# Changing a nanobody against a DUF4326 protein

The target was a DUF4326 domain-containing protein from a marine sediment metagenome.

Target sequence: MRTRVTNIRYTFIDTRLIGTIRIDRTTIFGNPFKIKKGCTRKQSIEKFKSYFYNRIKTDKVFRQRIKALGGHVLGCWCKPLLCHGDIIVEYLDSENEKKKTYNRIG

Starting nanobody, numbered sequentially: QVQLVESGGGLVQPGGSLRLSCVDSRSISGIYVRNWYRQAPGKERELVAALFSGGATNYADSVKGRFTISRDNAKNTVYLQMRDLKPEDTAVYYCNLLDLTTGTPSPWGQGTQVTVSS

Computed backbone of the complex, before any changes:
């Protein structure tokens, strides 16, 4: 299965009933860099990218938890807009590429 | 830490069936995903099937319609029923539990070997 991100805004349903893992701020997978006056969506996600890859490098537990998301559907509130979940998917896709010719660098 | 034990693997001819078992000795409440993975020689471990505590299931496209994940609550056992087995299903199969409250997966077990050969 390939990891993908979907918007859970319109479901309101318990995500256990639709097979989706939440990655919003209620979970450890959330983006701590809030969008606000003086911080755009793009800026928030750029900050998340730096934070995320640093944690991947330095925090074995975080890395293990992120890797456990591989193949799952991830739920956020942002799609179709740019989302921190796209960074998580990018990382997981790059891990798959190390073991085969598949390449999603965009 | 939860430790899960896989069993039920073996040698089978193409078109055959096997049922894998994954025993969890604890009674589990809360928000969990129970997963089956497989790892073929020279390949990465891949998610094959997932069972959410609310009953939702997800399957890899390569096994959809042939494999069924289920749970016997009385035995605290998760099953992977495999039908119409193919040589490409040959792999070591692993189960794990992902705790959605903490994001923590269970440790990997030794797995169970499935070999599909004519």
């Amino acid at each position: 299965m390939r990891t993908r991100v979907t918007n859970i805004r319109y479901t309101f349903i318990d995500t256990r009933l639709i097979g989706t893992i939440r990655i919003d701020r209620t979970t450890i997978f959330g983006n701590p860099f809030k969008i606000k006056k003086g911080c755009t969506r793009k800026q928030s996600i750029e900050k998340f990218k730096s934070y995320f890859y640093n944690r991947i490098k330095t925090d074995k537990v975080f890395r293990q938890r992120i890797k456990a998301l591989g193949g799952h559907v991830l739920g956020c509130w942002c799609k179709p807009l740019l989302c921190h979940g796209d960074i998580i998917v990018e990382y997981l896709d790059s891990e798959n590429e190390k073991k085969k010719t598949y390449n999603r660098i965009g | 830490q939860v430790q899960l034990v896989e069993s039920g693997g073996g040698l089978v001819q193409p078109g055959g069936s096997l049922r894998l078992s994954c025993v969890d000795s604890r009674s589990i409440s809360g928000i969990y995903v129970r997963n089956w993975y497989r790892q073929a020689p020279g390949k990465e471990r891949e998610l094959v099937a997932a069972l959410f505590s609310g009953g939702a299931t997800n399957y890899a496209d390569s096994v959809k319609g042939r494999f069924t994940i289920s749970r016997d609550n009385a035995k605290n056992t998760v099953y992977l029923q495999m039908r119409d087995l193919k040589p490409e299903d040959t792999a070591v199969y692993y189960c794990n539990l992902l705790d959605l409250t903490t994001g923590t997966p269970s440790p990997w077990g030794q797995g169970t070997q499935v070999t599909v050969s004519s």

All structures and binding effects here were computed rather than measured, and may be mistaken.

## Asn58→His and Pro105→Ser

In the starting binder, the first reference, CDR2's Asn58 touched target Met1 and hydrogen-bonded to the Gly19 backbone, while CDR3's Pro105 rested on the target's helical Gln64, Arg65 and Ala68. Compared with the reference, this variant showed a large loss of predicted affinity. It had no reliable pose, and neither change could be blamed alone.

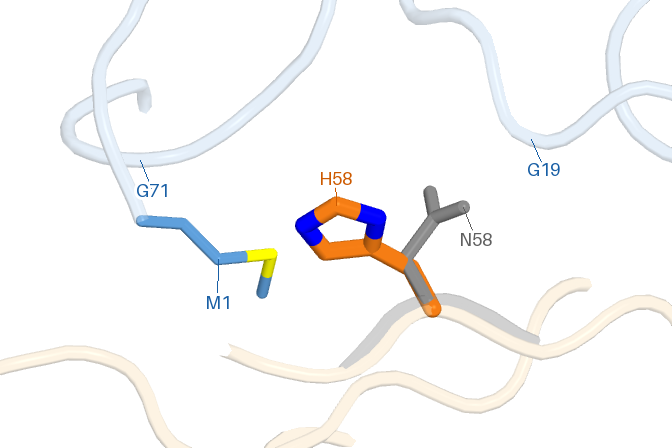
Asn58→His overlaid on the earlier pose, with the old side chain gray, the new one orange, and target Met1, Gly19 and Gly71 blue. The close-ups each come from a single predicted structure, whose polar contacts are dashed; the text goes by what most predictions agree on, which may be fewer bonds.

## Ile31→Asp, Gly54→Phe and Ala56→Ser

CDR1's Ile31 lay against target Arg16. In CDR2, Gly54 grazed target Arg16 and Leu17, and Ala56 met target Leu17 and Ile18. Against the reference, the variant lost heavily on predicted affinity. No dependable complex emerged to show why.

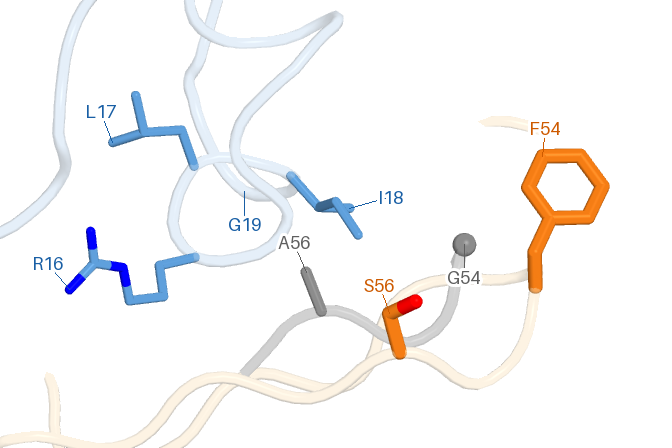
Ala56→Ser and Gly54→Phe beside target Arg16 through Gly19.

## Ala56→Gly

This change removed the binder's methyl group beside target Leu17 and Ile18. The modelled hold was far looser than the reference's, with no settled pose. Lost hydrophobic contact or added loop flexibility may have been costly in this background.

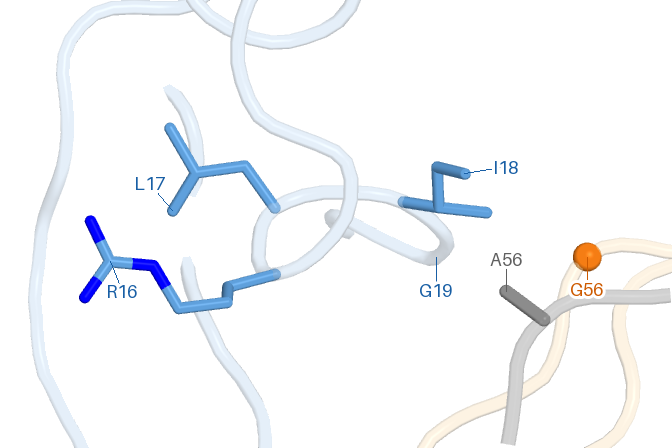
Ala56→Gly beside target Arg16 through Gly19.

## Asn35→Ser

CDR1's Asn35 hydrogen-bonded to target His72. Serine rendered the binder much less sticky in the prediction. Its placement was uncertain, but the shorter side chain plausibly could not reach the histidine.

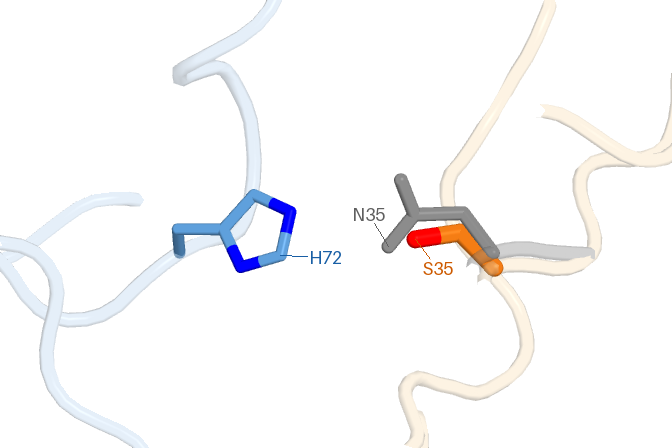
Asn35→Ser overlaid on the earlier pose near target His72.

## Phe52→Glu

CDR2's Phe52 lay across target Arg16, Gly19, Thr20 and Ile21. Carrying glutamate, the binder was impaired in predicted binding and lacked a convincing pose. A carboxylate, costly to remove from water, was probably a poor substitute for a ring covering this loop.

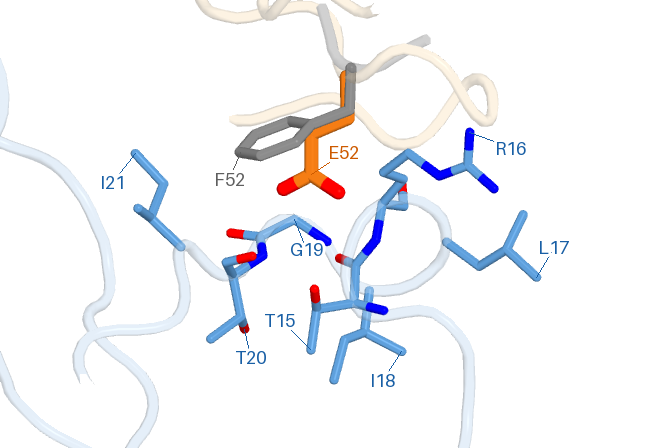
Phe52→Glu overlaid on the earlier pose along target Thr15 through Ile21.

## Val33→Leu

CDR1's Val33 only brushed target His72. Compared with the reference, the leucine variant showed a steep drop in computed affinity. No trustworthy pose resulted, though leucine's longer, differently branched shape may have fitted poorly.

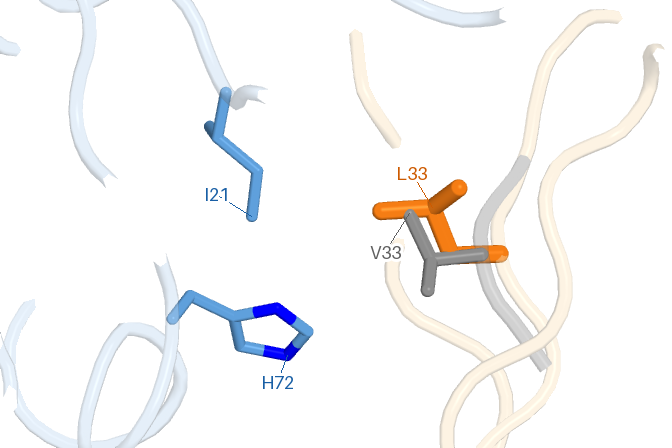
Val33→Leu overlaid on the earlier pose near target Ile21 and His72.

## Gly30→Asp and Phe52→Asn

CDR1's Gly30 had no lasting target contact, whereas Phe52 covered the target loop around Gly19. The variant lost badly to the reference on predicted affinity and could not be placed reliably. Removing the ring was again a suspect, although Asp30 could have contributed.

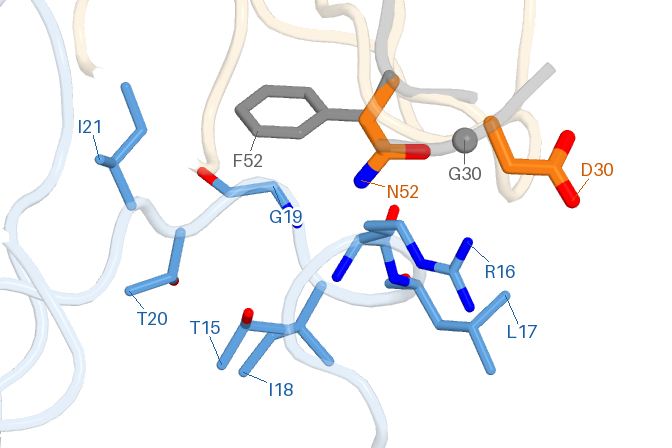
Phe52→Asn and Gly30→Asp overlaid on the earlier pose with target Thr15 through Ile21.

## Phe52→Ser and Leu98→Tyr

This variant replaced the same ring along with CDR3's Leu98, which skimmed target Ile21 and Ala68. Its expected hold was much looser than the reference's, and its pose was unresolved. Serine may have left a gap, or tyrosine may have crowded the interface.

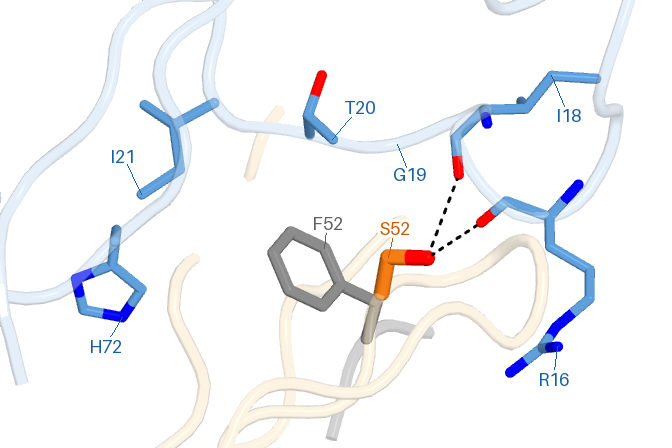
Phe52→Ser among target Arg16, Ile18 through Ile21, and His72.

## Gly54→Glu

Binder Gly54 sat just within reach of target Arg16 and Leu17. Glutamate made the binder stickier in the prediction, and this variant became the reference.

Glu54 only grazed target Leu17. Meanwhile, binder Ile31 and Phe52 stopped packing against target Arg16, as did binder Ala56 against target Ile18. These contacts did not explain the gain.

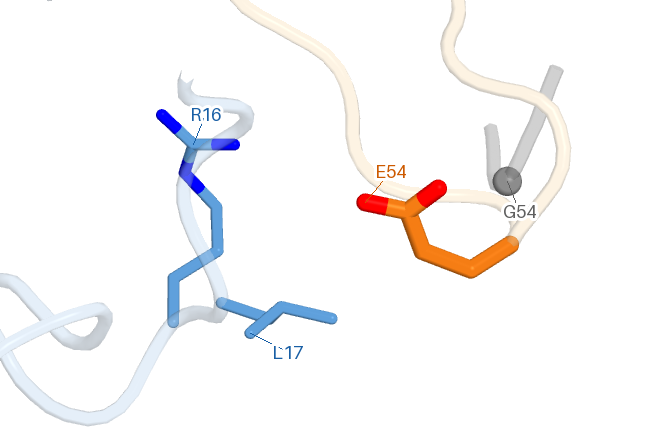
Gly54→Glu near target Arg16 and Leu17.

## Ala56→Gly with Glu54 present

Binder Ala56 now rested on target Leu17. Carrying glycine, the binder was essentially unchanged in predicted binding, and alanine stayed. Gly56 lightly touched target Leu17, Ile18 and Gly19. The same change had been very damaging before, so Glu54 apparently reduced the dependence on this methyl group.

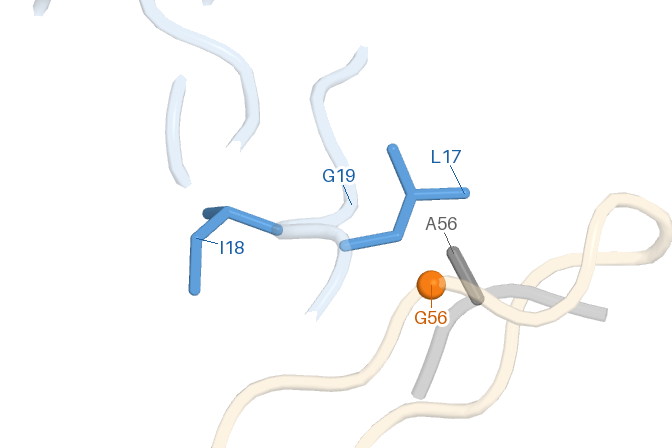
Ala56→Gly beside target Leu17, Ile18 and Gly19.

## Tyr59→Phe

CDR2's Tyr59 made glancing contact with target Met1. The variant roughly tied with the reference on predicted affinity and was not kept. Phe59 made the same faint contact, and binder Leu98 settled against target Ala68. The tyrosine hydroxyl seemed to contribute little.

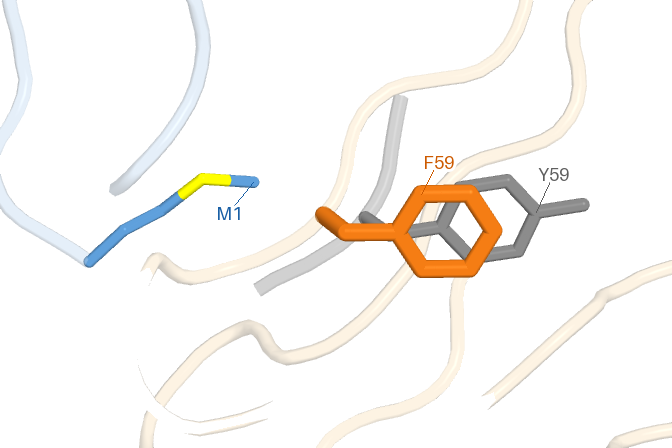
Tyr59→Phe near target Met1.

## Ile31→Asp and Phe52→Tyr

Binder Ile31 no longer had a steady partner, while Phe52 covered target Gly19, Thr20 and Ile21. The variant's modelled hold was firmer, and both changes joined Glu54 in the new reference.

Tyr52 lay against target Gly19, Thr20 and His72 and hydrogen-bonded to that histidine, while binder Asn58 picked up packing against target Met1. Asp31 made no consistent contact. Keeping the ring while adding a hydroxyl was the likelier benefit, but neither change was tested alone.

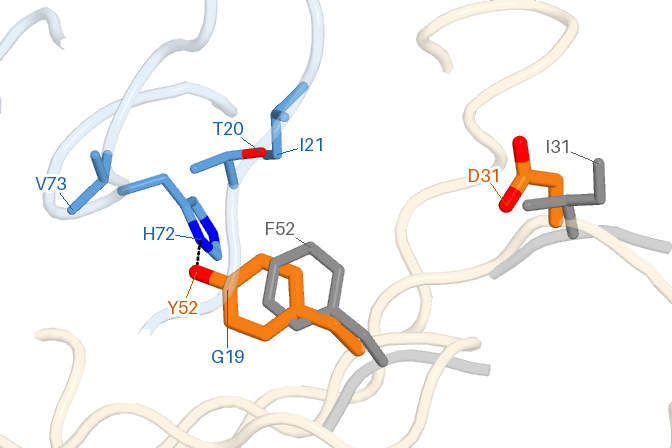
Phe52→Tyr and Ile31→Asp with target Gly19 through Ile21, His72 and Val73.

## Val33→Ile, Tyr59→Met and Leu98→Met

Binder Val33 now leaned on target Ile21. Binder Tyr59 brushed target Met1, and binder Leu98 skimmed target Ile21 and Ala68. Together, the changes rendered the binder far less sticky in the prediction.

Ile33 pressed against target Ile21 and His72, and Met98 against target Ile21 and Ala68, while Met59 remained peripheral. However, binder Tyr52 lost its packing against target His72. The added contacts may have disturbed a more useful arrangement.

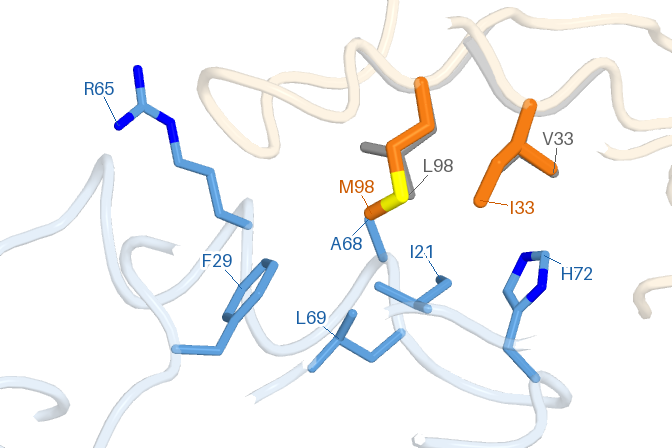
Leu98→Met and Val33→Ile among target Ile21, Phe29, Arg65, Ala68, Leu69 and His72.

## Asn58→Ser, Leu98→Gly and Gly103→Pro

Binder Asn58 engaged target Met1 and the Gly19 backbone. In CDR3, Leu98 grazed target Ile21 and Ala68, and Gly103 grazed target Ile28, Phe29 and Arg65. Carrying these changes, the binder was severely impaired in predicted binding, with no credible pose. Smaller side chains or proline's backbone restriction could have been responsible.

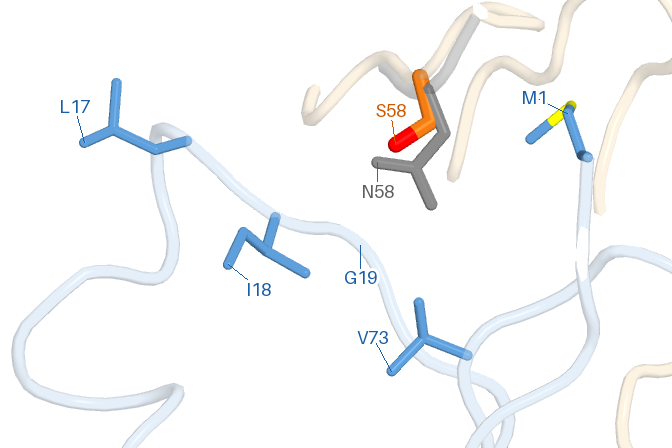
Asn58→Ser overlaid on the earlier pose near target Met1, Leu17 through Gly19, and Val73.

## Pro105→Gly

Binder Pro105 sat against the target helix at Gln64 and Ala68. Compared with the reference, the variant showed a large loss of computed affinity and had no clear pose. Glycine probably sacrificed both the ring's contact surface and its stiffening of CDR3.

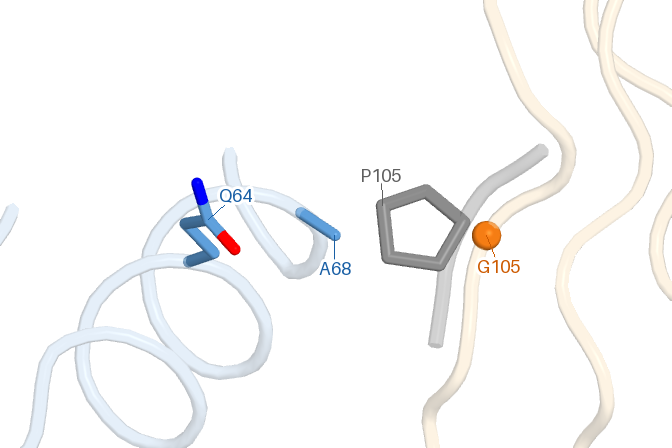
Pro105→Gly beside target Gln64 and Ala68.

## Arg34→Tyr, Asn58→Arg and Thr101→Ser

CDR1's Arg34 had no stable target contact, binder Asn58 touched target Met1 and hydrogen-bonded to Gly19, and CDR3's Thr101 brushed target Ile28. The variant won on predicted affinity and became the reference.

Arg58 lacked that hydrogen bond but stretched across target Met1, Gly19 and Val73, and binder Leu98 closed against target Ala68. Tyr34 and Ser101 added no contacts. Arginine's longer reach may have helped, although its contribution was not isolated.

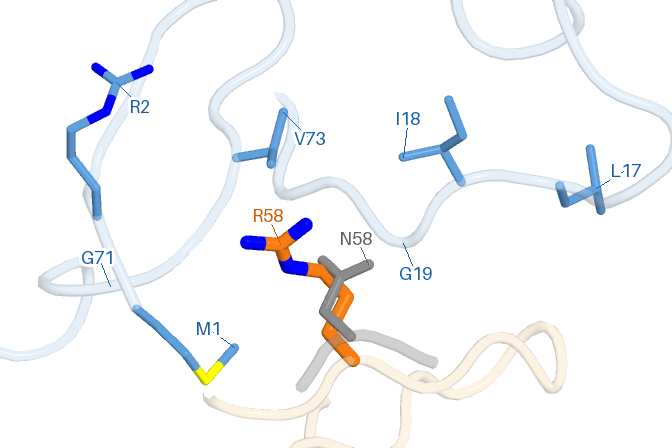
Asn58→Arg among target Met1, Arg2, Leu17 through Gly19, Gly71 and Val73.

## Tyr52→His and Leu100→Ser

Binder Tyr52 covered target Gly19, Thr20 and His72, hydrogen-bonding to the last, while CDR3's Leu100 met target Ile21. The variant's predicted hold was far looser than the reference's, and no reliable pose emerged. Both replacements were smaller and more polar, so lost nonpolar contact was a plausible cause.

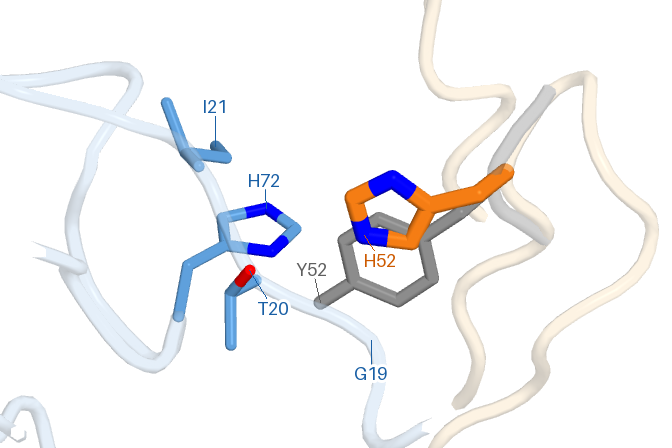
Tyr52→His overlaid on the earlier pose near target Gly19 through Ile21 and His72.

## The best design and what the predictions favored

The best design carried Ile31→Asp, Arg34→Tyr, Phe52→Tyr, Gly54→Glu, Asn58→Arg and Thr101→Ser. Its predicted binding was far better than the starting nanobody's, with moderate confidence in the modelled interface.

Final sequence: QVQLVESGGGLVQPGGSLRLSCVDSRSISGDYVYNWYRQAPGKERELVAALYSEGATRYADSVKGRFTISRDNAKNTVYLQMRDLKPEDTAVYYCNLLDLSTGTPSPWGQGTQVTVSS

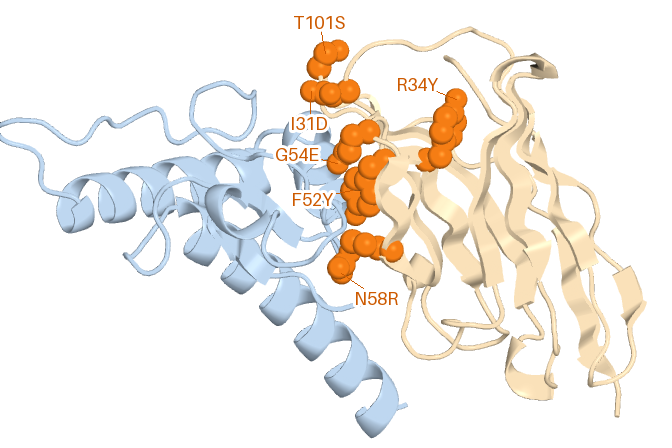
The final complex, with the target pale blue, the binder pale orange and side chains differing from the start as orange spheres.

Around target Gly19 through Ile21 and His72, the predictions favored a large aromatic ring at binder position 52, with tyrosine in the best design. They also favored hydrogen-bonding asparagine at 35 and compact valine at 33. Against the target helix at Gln64 and Ala68, they preferred rigid proline at binder position 105. Glutamate at 54 helped for unclear reasons, and long-reaching arginine at 58 belonged to a favorable combination.

Nonpolar binder residues supplied much of the remaining interface: Leu100 met target Ile21, Leu98 met target Ala68, Ala56 met target Leu17, and framework Leu47 and Ala60 met target Met1. Binder Glu44 touched target Lys99, and binder Thr102 made a backbone hydrogen bond to target Arg65, though neither was varied.

The predictions argued against small or charged replacements at binder position 52, shortening Asn35, enlarging Val33 and putting glycine at 105. Glycine at 56 was tolerated only with Glu54 present. Every variant that replaced Leu98 or Leu100 also fared poorly, but each carried other changes, so the case for keeping those leucines was less certain.